The target is a cupin domain-containing protein from Acidobacteriota, and the sequence used here may be just one domain of it. The binding site lay across several strands and their neighbouring loops, mixing exposed hydrophobic side chains and backbone groups with charged residues.

Target sequence: MNLYNWTEIPEEQLNPMISRQMIHTETMTVARLRLRKGALVPLHNHINEQISMVERGKLRFVIAGEERIVTGGQIVAIPANAPHLVEALEESLATDLFSPIREDWIRGDDAYLRAPVNLP

Starting design, an 82-residue minibinder: GEEEEISLAEFREKFEEIVKEAKKYEGNPAAQIILRIMLRSFEYFVENGFSAKERQNFLKNARMMIDRMKARQEEKEKKKKQ

Backbone model:
Amino acid sequence: MNLYNWTEIPEEQLNPMISRQMIHTETMTVARLRLRKGALVPLHNHINEQISMVERGKLRFVIAGEERIVTGGQIVAIPANAPHLVEALEESLATDLFSPIREDWIRGDDAYLRAPVNLP
Amino acid sequence: GEEEEISLAEFREKFEEIVKEAKKYEGNPAAQIILRIMLRSFEYFVENGFSAKERQNFLKNARMMIDRMKARQEEKEKKKKQ
Repeated sequence: MNLYNWTEIPEEQLNPMISRQMIHTETMTVARLRLRKGALVPLHNHINEQISMVERGKLRFVIAGEERIVTGGQIVAIPANAPHLVEALEESLATDLFSPIREDWIRGDDAYLRAPVNLP
Repeated sequence: GEEEEISLAEFREKFEEIVKEAKKYEGNPAAQIILRIMLRSFEYFVENGFSAKERQNFLKNARMMIDRMKARQEEKEKKKKQ
């Protein structure tokens, strides 16, 4: 049995506004994302189906042309290949699940999250 | 190699066409929000030097996003015309 503790998982600062911790199993990725108020995950897609569980805060999701505000205790599903973006309306913490594993993140193909952003 | 199929200028022009279409629905507050966030996302891609392929993928995603927004708004307008 593999047991993980978030306090022992390295936290990577992707840009000034967003940090990520991640765990990869054989078929899934589990990520914890911390977003400062105003953070933007820009419009993108990926092959992975995604579940986003908002632990606290307030995130605006725009998924395939539909806008939803998601707060603590709520869960949103993002279909495979669906275009989406996320804006943090408050400081937020979310746990994201992906299947299959985020091979792009493993190989470092994640520039859309790392570039300096939030220009006035 | 260099991505020759879409320049930054072409990228901007094509996105502006999508925005122009979407602006016809600005009377809807939800459409205003989606448009604002799309514009923030576009500027992010402009400023961070993504490849022509990544720009093309962004345009595809933006088109899909806006088409879905328009369809939802048109359904709402049909329901109001009773």

The binder met this site with its second and third helices. All the structures and binding effects described here were computed, and none was measured.

The first mutant was S41Y+M69Y. Binder S41, in helix 2, lay against target P42 and hydrogen-bonded to the backbone of target L43, while M69, in helix 3, only grazed target G65. The modelled interface deteriorated sharply, and no reliable pose emerged. A tyrosine may not fit where serine sat so close to the target backbone, though either substitution could have been responsible.

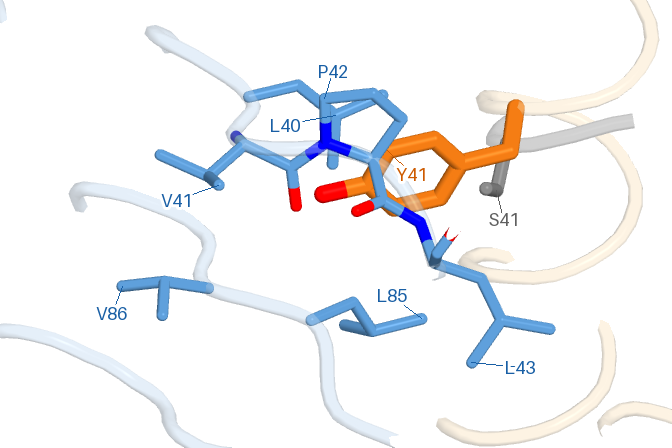
S41Y laid onto the earlier design's pose near target P42, L43 and L85, with the old side chain gray, the new one orange and target residues blue. Here and below, any dashes link polar atoms that lie close in one sampled model; the description keeps to bonds found in a majority of the models.

In I34L+M65Q, both substitutions faced target V62. The binder's I34 touched it from helix 2, and its M65 from helix 3, also covering target A64, G65 and P83. This pair brought a large deterioration in the modelled interface, leaving the binder's placement uncertain. Glutamine puts a polar amide on a mostly nonpolar patch, a plausible cost, but leucine's different branching may also have mattered.

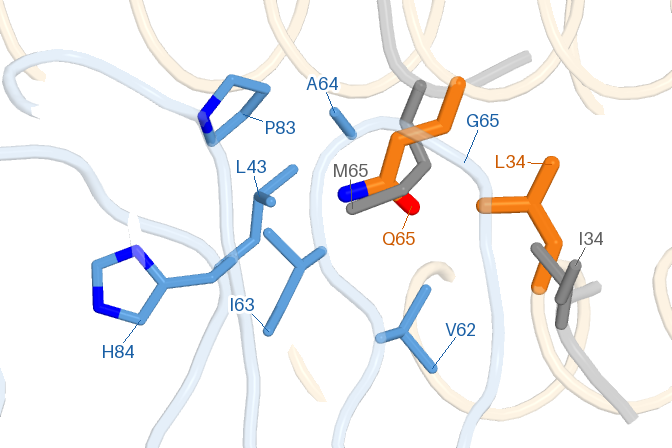
M65Q and I34L laid onto the earlier pose, around target V62, A64, G65 and P83.

N48Y+A62E changed a helix 2 asparagine that rested on target A115 and a helix 3 alanine that skimmed target L43. The modelled interface deteriorated badly. With no dependable pose to inspect, I could only suspect the charge introduced beside a leucine, the added bulk beside the alanine, or both.

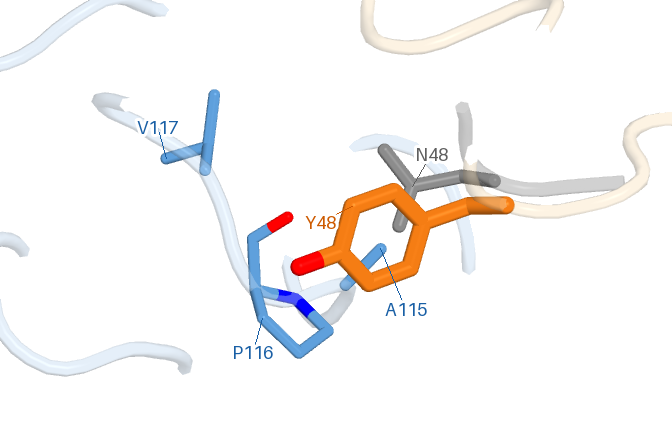
N48Y laid onto the earlier pose, beside target A115, P116 and V117.

E54M replaced a helix 3 glutamate that sat near target D109, another negative charge. The result was a steep deterioration of the modelled interface, with no convincing binding mode. Removing a like-charge pairing would ordinarily be expected to help, and the contacts did not explain the loss.

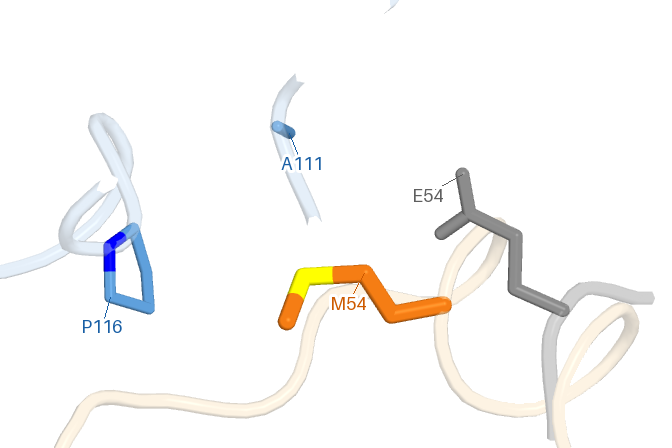
E54M with target A111 and P116.

M38W acted on a helix 2 methionine that made only light contact with target L43 and L85. Here the modelled interface deteriorated severely, and the complex could not be predicted with confidence. Light contact need not mean spare room: a rigid indole may have been too large for a space that flexible methionine could follow.

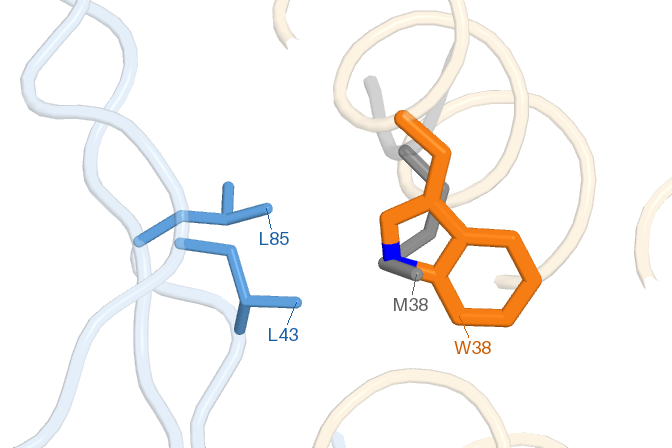
M38W laid onto the earlier pose, facing target L43 and L85.

Next came R40N+F58L. Binder R40, in helix 2, formed a salt bridge with target E87, hydrogen-bonded to the backbone of target G38 and lay along target L40. In helix 3, F58 leaned on target L43. The modelled interface deteriorated greatly and no trustworthy pose remained. Asparagine lacks arginine's reach and charge, and leucine offers less surface than phenylalanine, so both were reasonable suspects.

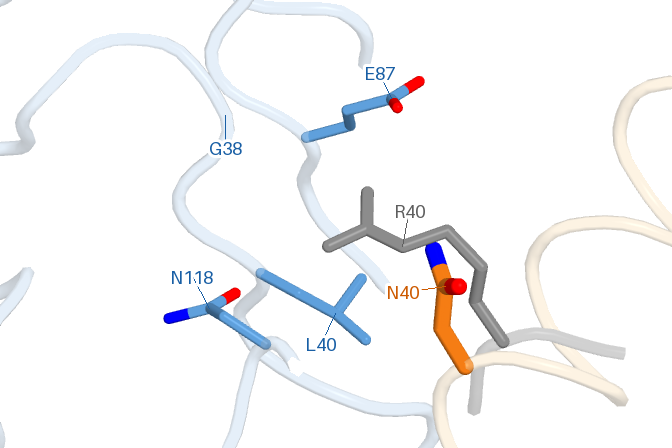
R40N laid onto the earlier pose, near target G38, L40 and E87.

R36L+M65L put leucine in both helices. Binder R36 had paired with target E87 while sitting near the like-charged target R60, and M65 had covered the target's V62, A64, G65 and P83. A major deterioration of the modelled interface followed, without a credible pose. Losing the salt bridge may have outweighed any relief from repulsion, or branched leucine may have fitted the patch less well than methionine.

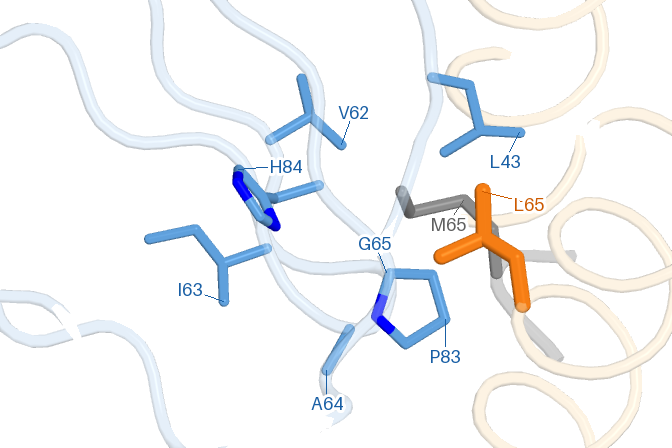
M65L among target V62, A64, G65 and P83.

S41V+M65Y revisited the binder's serine at target P42 and L43 and its methionine over target V62 and P83. The modelled interface deteriorated by a wide margin, again with no settled pose. Valine cannot make serine's hydrogen bond, and tyrosine is broader and stiffer than methionine, but their effects could not be separated.

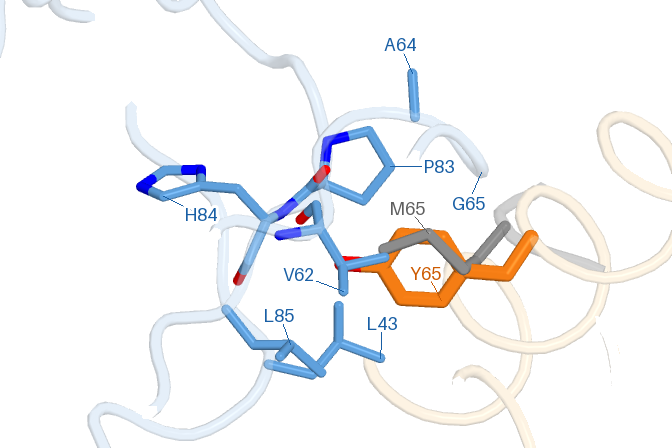
M65Y laid onto the earlier pose, near target V62, G65, P83 and L85.

The mutant Y44S+F50V shrank two aromatic residues. Binder Y44, in helix 2, touched target P42, Y112 and A115 and hydrogen-bonded to the backbone of target Y112, whereas F50, in a loop, had no persistent target contact. The modelled interface improved greatly, making this the best design so far, and both substitutions were carried forward. The new serine only brushed target L40 and P42, the valine made no lasting contact, and binder N48 now reached target P116. Removing bulk may have let the helices settle better, but the contacts did not really account for the gain, and neither substitution could be credited alone.

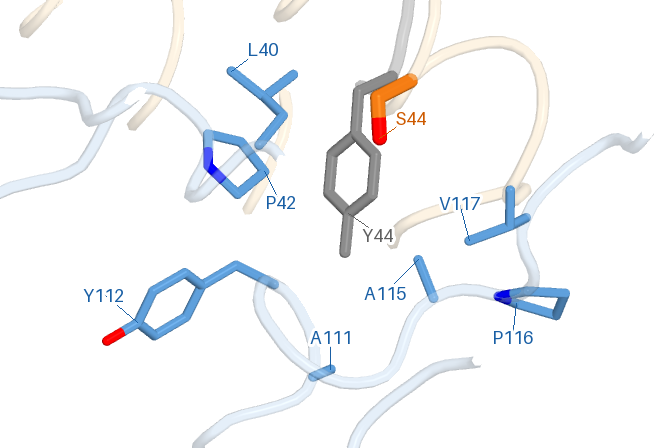
Y44S with target L40, P42, Y112, A115 and P116.

On that new background, S41L changed only the serine that sat against target P42 and bonded to the target's L43 backbone. The modelled interface deteriorated drastically, and no pose could be trusted. This isolated a cost at position 41 that was consistent with the tyrosine and valine mutants: the spot seemed to need a small hydrogen-bond donor.

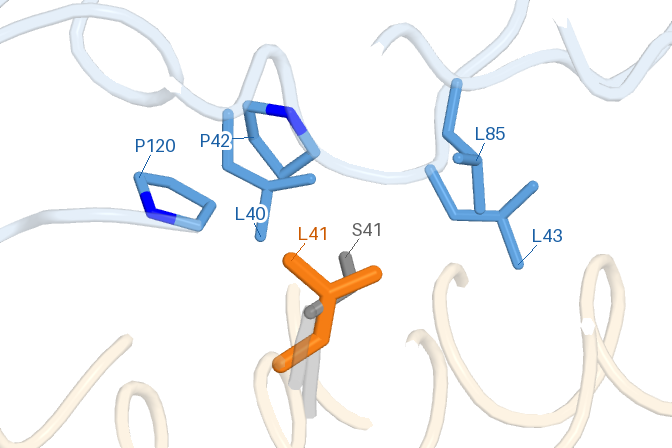
S41L beside target L40, P42, L43 and L85.

I34H+N48V altered both ends of helix 2's contact surface. In the best design so far, I34 touched target V62, G65, E66 and E67, and N48 touched target A115 and P116. The deterioration in the modelled interface was large. Histidine kept target V62 and hydrogen-bonded to the target's G65 backbone but left the glutamates, while valine contacted target R114 and A115. Contacts shifted elsewhere too, with binder I37 losing target R60 and binder F45 gaining target Y112. The new hydrogen bond apparently could not compensate for the altered packing.

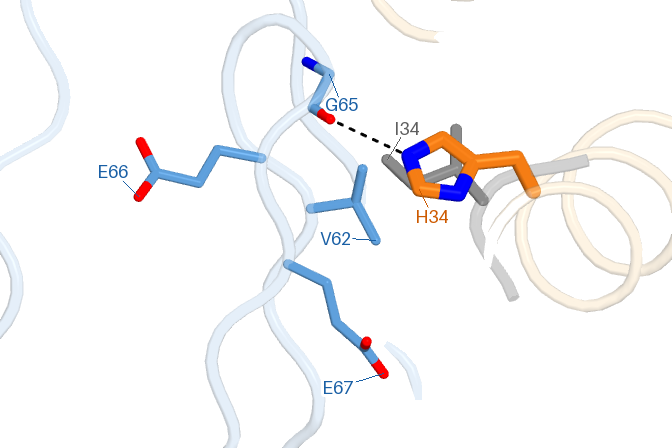
I34H with target V62, G65, E66 and E67.

F58W+M69Y enlarged two helix 3 residues, the phenylalanine on target L43 and the methionine that now rested on target G65. The modelled interface deteriorated heavily and the binder had no well-defined position. Crowding was a possible cause, though neither substitution had been tried alone.

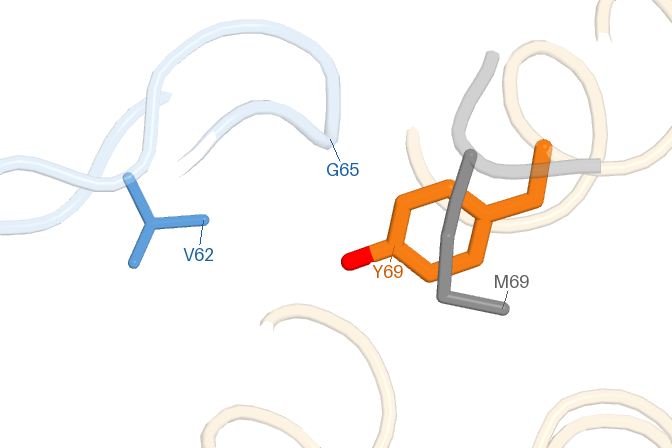
M69Y near target V62 and G65.

A62I replaced the helix 3 alanine that just reached target L43. From this single substitution the modelled interface deteriorated sharply, with no reliable pose. Since hydrophobic isoleucine fared poorly, as had the earlier glutamate mutant, size looked like the common problem. Isoleucine's beta branch also suits a helix less well than alanine does.

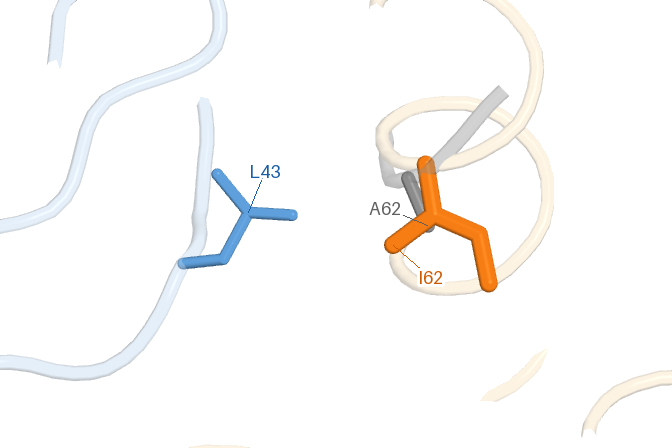
A62I next to target L43.

N61A+R72L removed two polar side chains from helix 3. Binder N61 nestled among target L43, H44, N45 and P83, and R72 formed a salt bridge with target E66. The modelled interface underwent a large deterioration and gave no dependable pose. Alanine would fill less of the space and leucine cannot pair with a carboxylate, so either loss might have been enough.

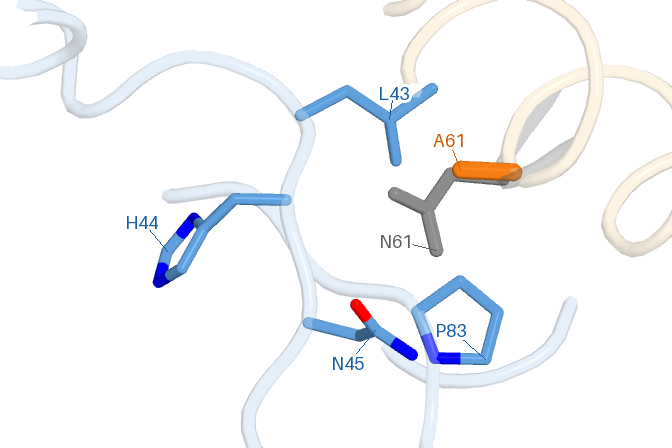
N61A laid onto the earlier pose, among target L43, H44, N45 and P83.

I37F changed the helix 2 isoleucine seated on target R60, L85 and E87. The modelled interface deteriorated substantially. The binder shifted, with phenylalanine now on target L40 and L85. Binder S44 gained a hydrogen bond to the target's P116 backbone, but binder R40 lost its bond to target G38, and I34 pulled away from target G65 and E67. The ring probably did not fit isoleucine's seat and displaced the helix.

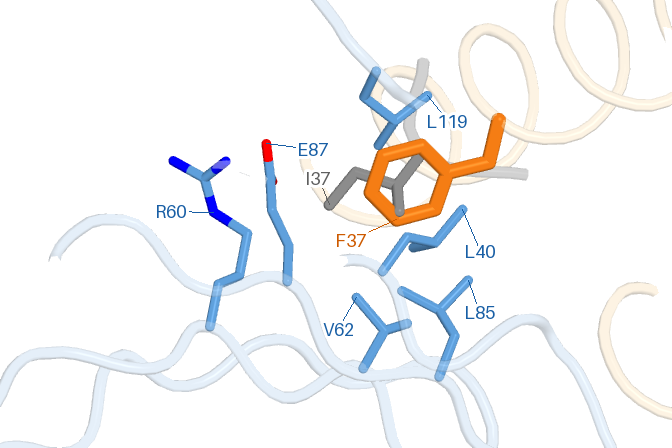
I37F with target L40, R60, L85 and E87.

F45Y added a hydroxyl to the helix 2 phenylalanine that lay on target P42. The modelled interface improved, and this mutant became the best design so far. Tyrosine kept the proline contact and added a hydrogen bond to the backbone of target L43. Binder M65 gained target I63, while a few contacts lapsed, including binder N48 with target P116. The likely benefit was that an already well-placed ring could satisfy a backbone group with little added bulk.

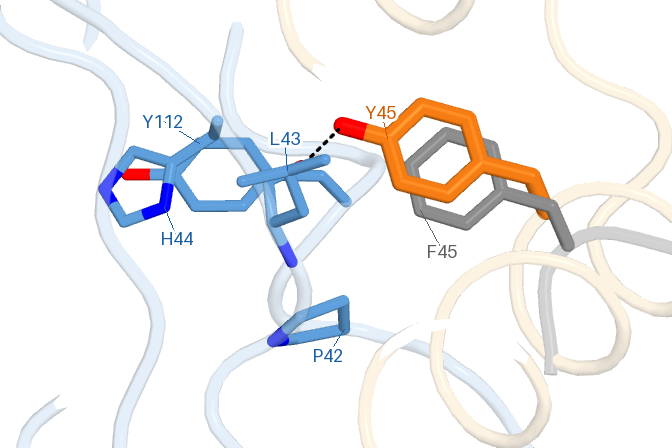
F45Y with target P42, L43, H44 and Y112.

With that tyrosine retained, S41D+A62R placed charges on two small binder residues. S41 touched target P42 and L43 and bonded to the latter's backbone, while A62 grazed the same leucine. The modelled interface deteriorated severely, leaving no credible pose. Both replacements were larger and costly to bury, in keeping with the earlier mutants at these positions, although the pair did not show which mattered more.

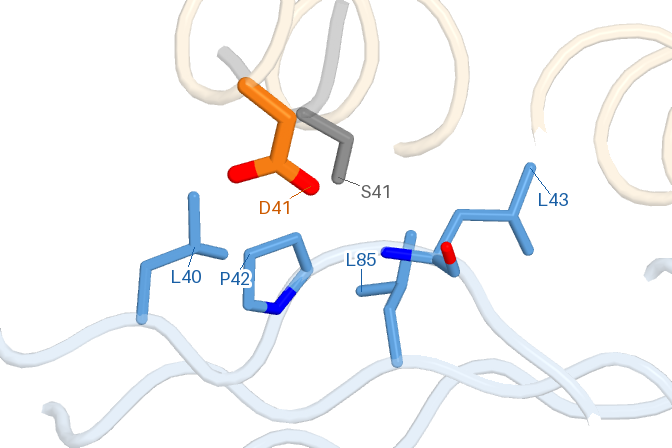
S41D laid onto the earlier pose, near target P42, L43 and L85.

E54M+Q73E returned to the binder glutamate near target D109 and also changed a helix 3 glutamine that had no regular target contact. The modelled interface was essentially unchanged, so neither substitution was kept. Methionine rested on target D109 and A111, and the new glutamate stayed clear of the target. Binder Y45 picked up target Y112, and binder V50 picked up target A111. E54M had been very costly in the starting design, so its effect seemed to depend on the surrounding sequence, whether Q73E or the substitutions already carried forward.

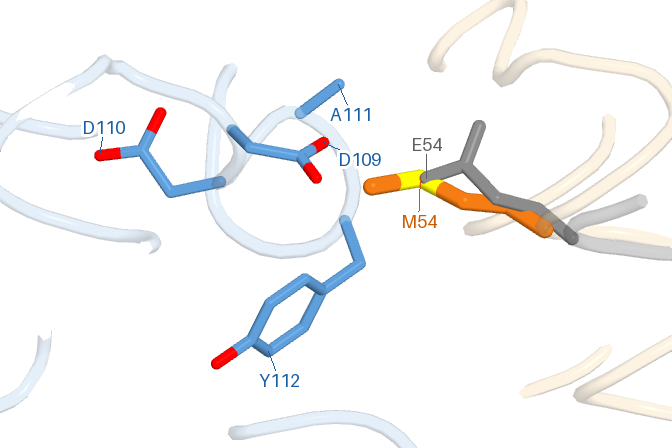
E54M with target D109, D110, A111 and Y112.

The best design overall carried Y44S+F45Y+F50V. Its modelled interface was confidently predicted and greatly improved over the start.

Final sequence: GEEEEISLAEFREKFEEIVKEAKKYEGNPAAQIILRIMLRSFESYVENGVSAKERQNFLKNARMMIDRMKARQEEKEKKKKQ

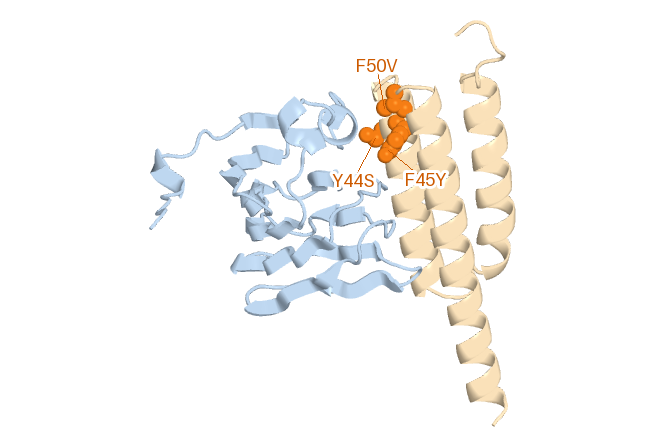
The whole final complex, with the target pale blue, the binder pale orange and the side chains that differ from the start shown as orange spheres.

For this target, the predictions favored a close fit around its P42 and L43. On the binder, that meant a small serine at 41 and a tyrosine at 45, both hydrogen-bonding to the leucine's backbone, with alanine at 62 alongside. They also favored isoleucine at 37 over target L85, methionine at 38, and the smaller combination of serine at 44 and valine at 50.

The rest of the predicted interface rested on binder residues that were changed only in pairs, so their individual importance was less certain. I34 and M65 supplied nonpolar cover for the patch around target V62, F58 lay on target L43, and N61 offered an amide to target N45. Arginines at binder positions 36 and 40 paired with target E87, and the one at 72 with target E66.

The predictions argued most clearly against extra bulk at binder positions 37, 38, 41 and 62, even where the added side chain was hydrophobic. Mutants that removed those arginines also fared poorly, and neutralizing binder E54 brought no predicted benefit despite the nearby like charge.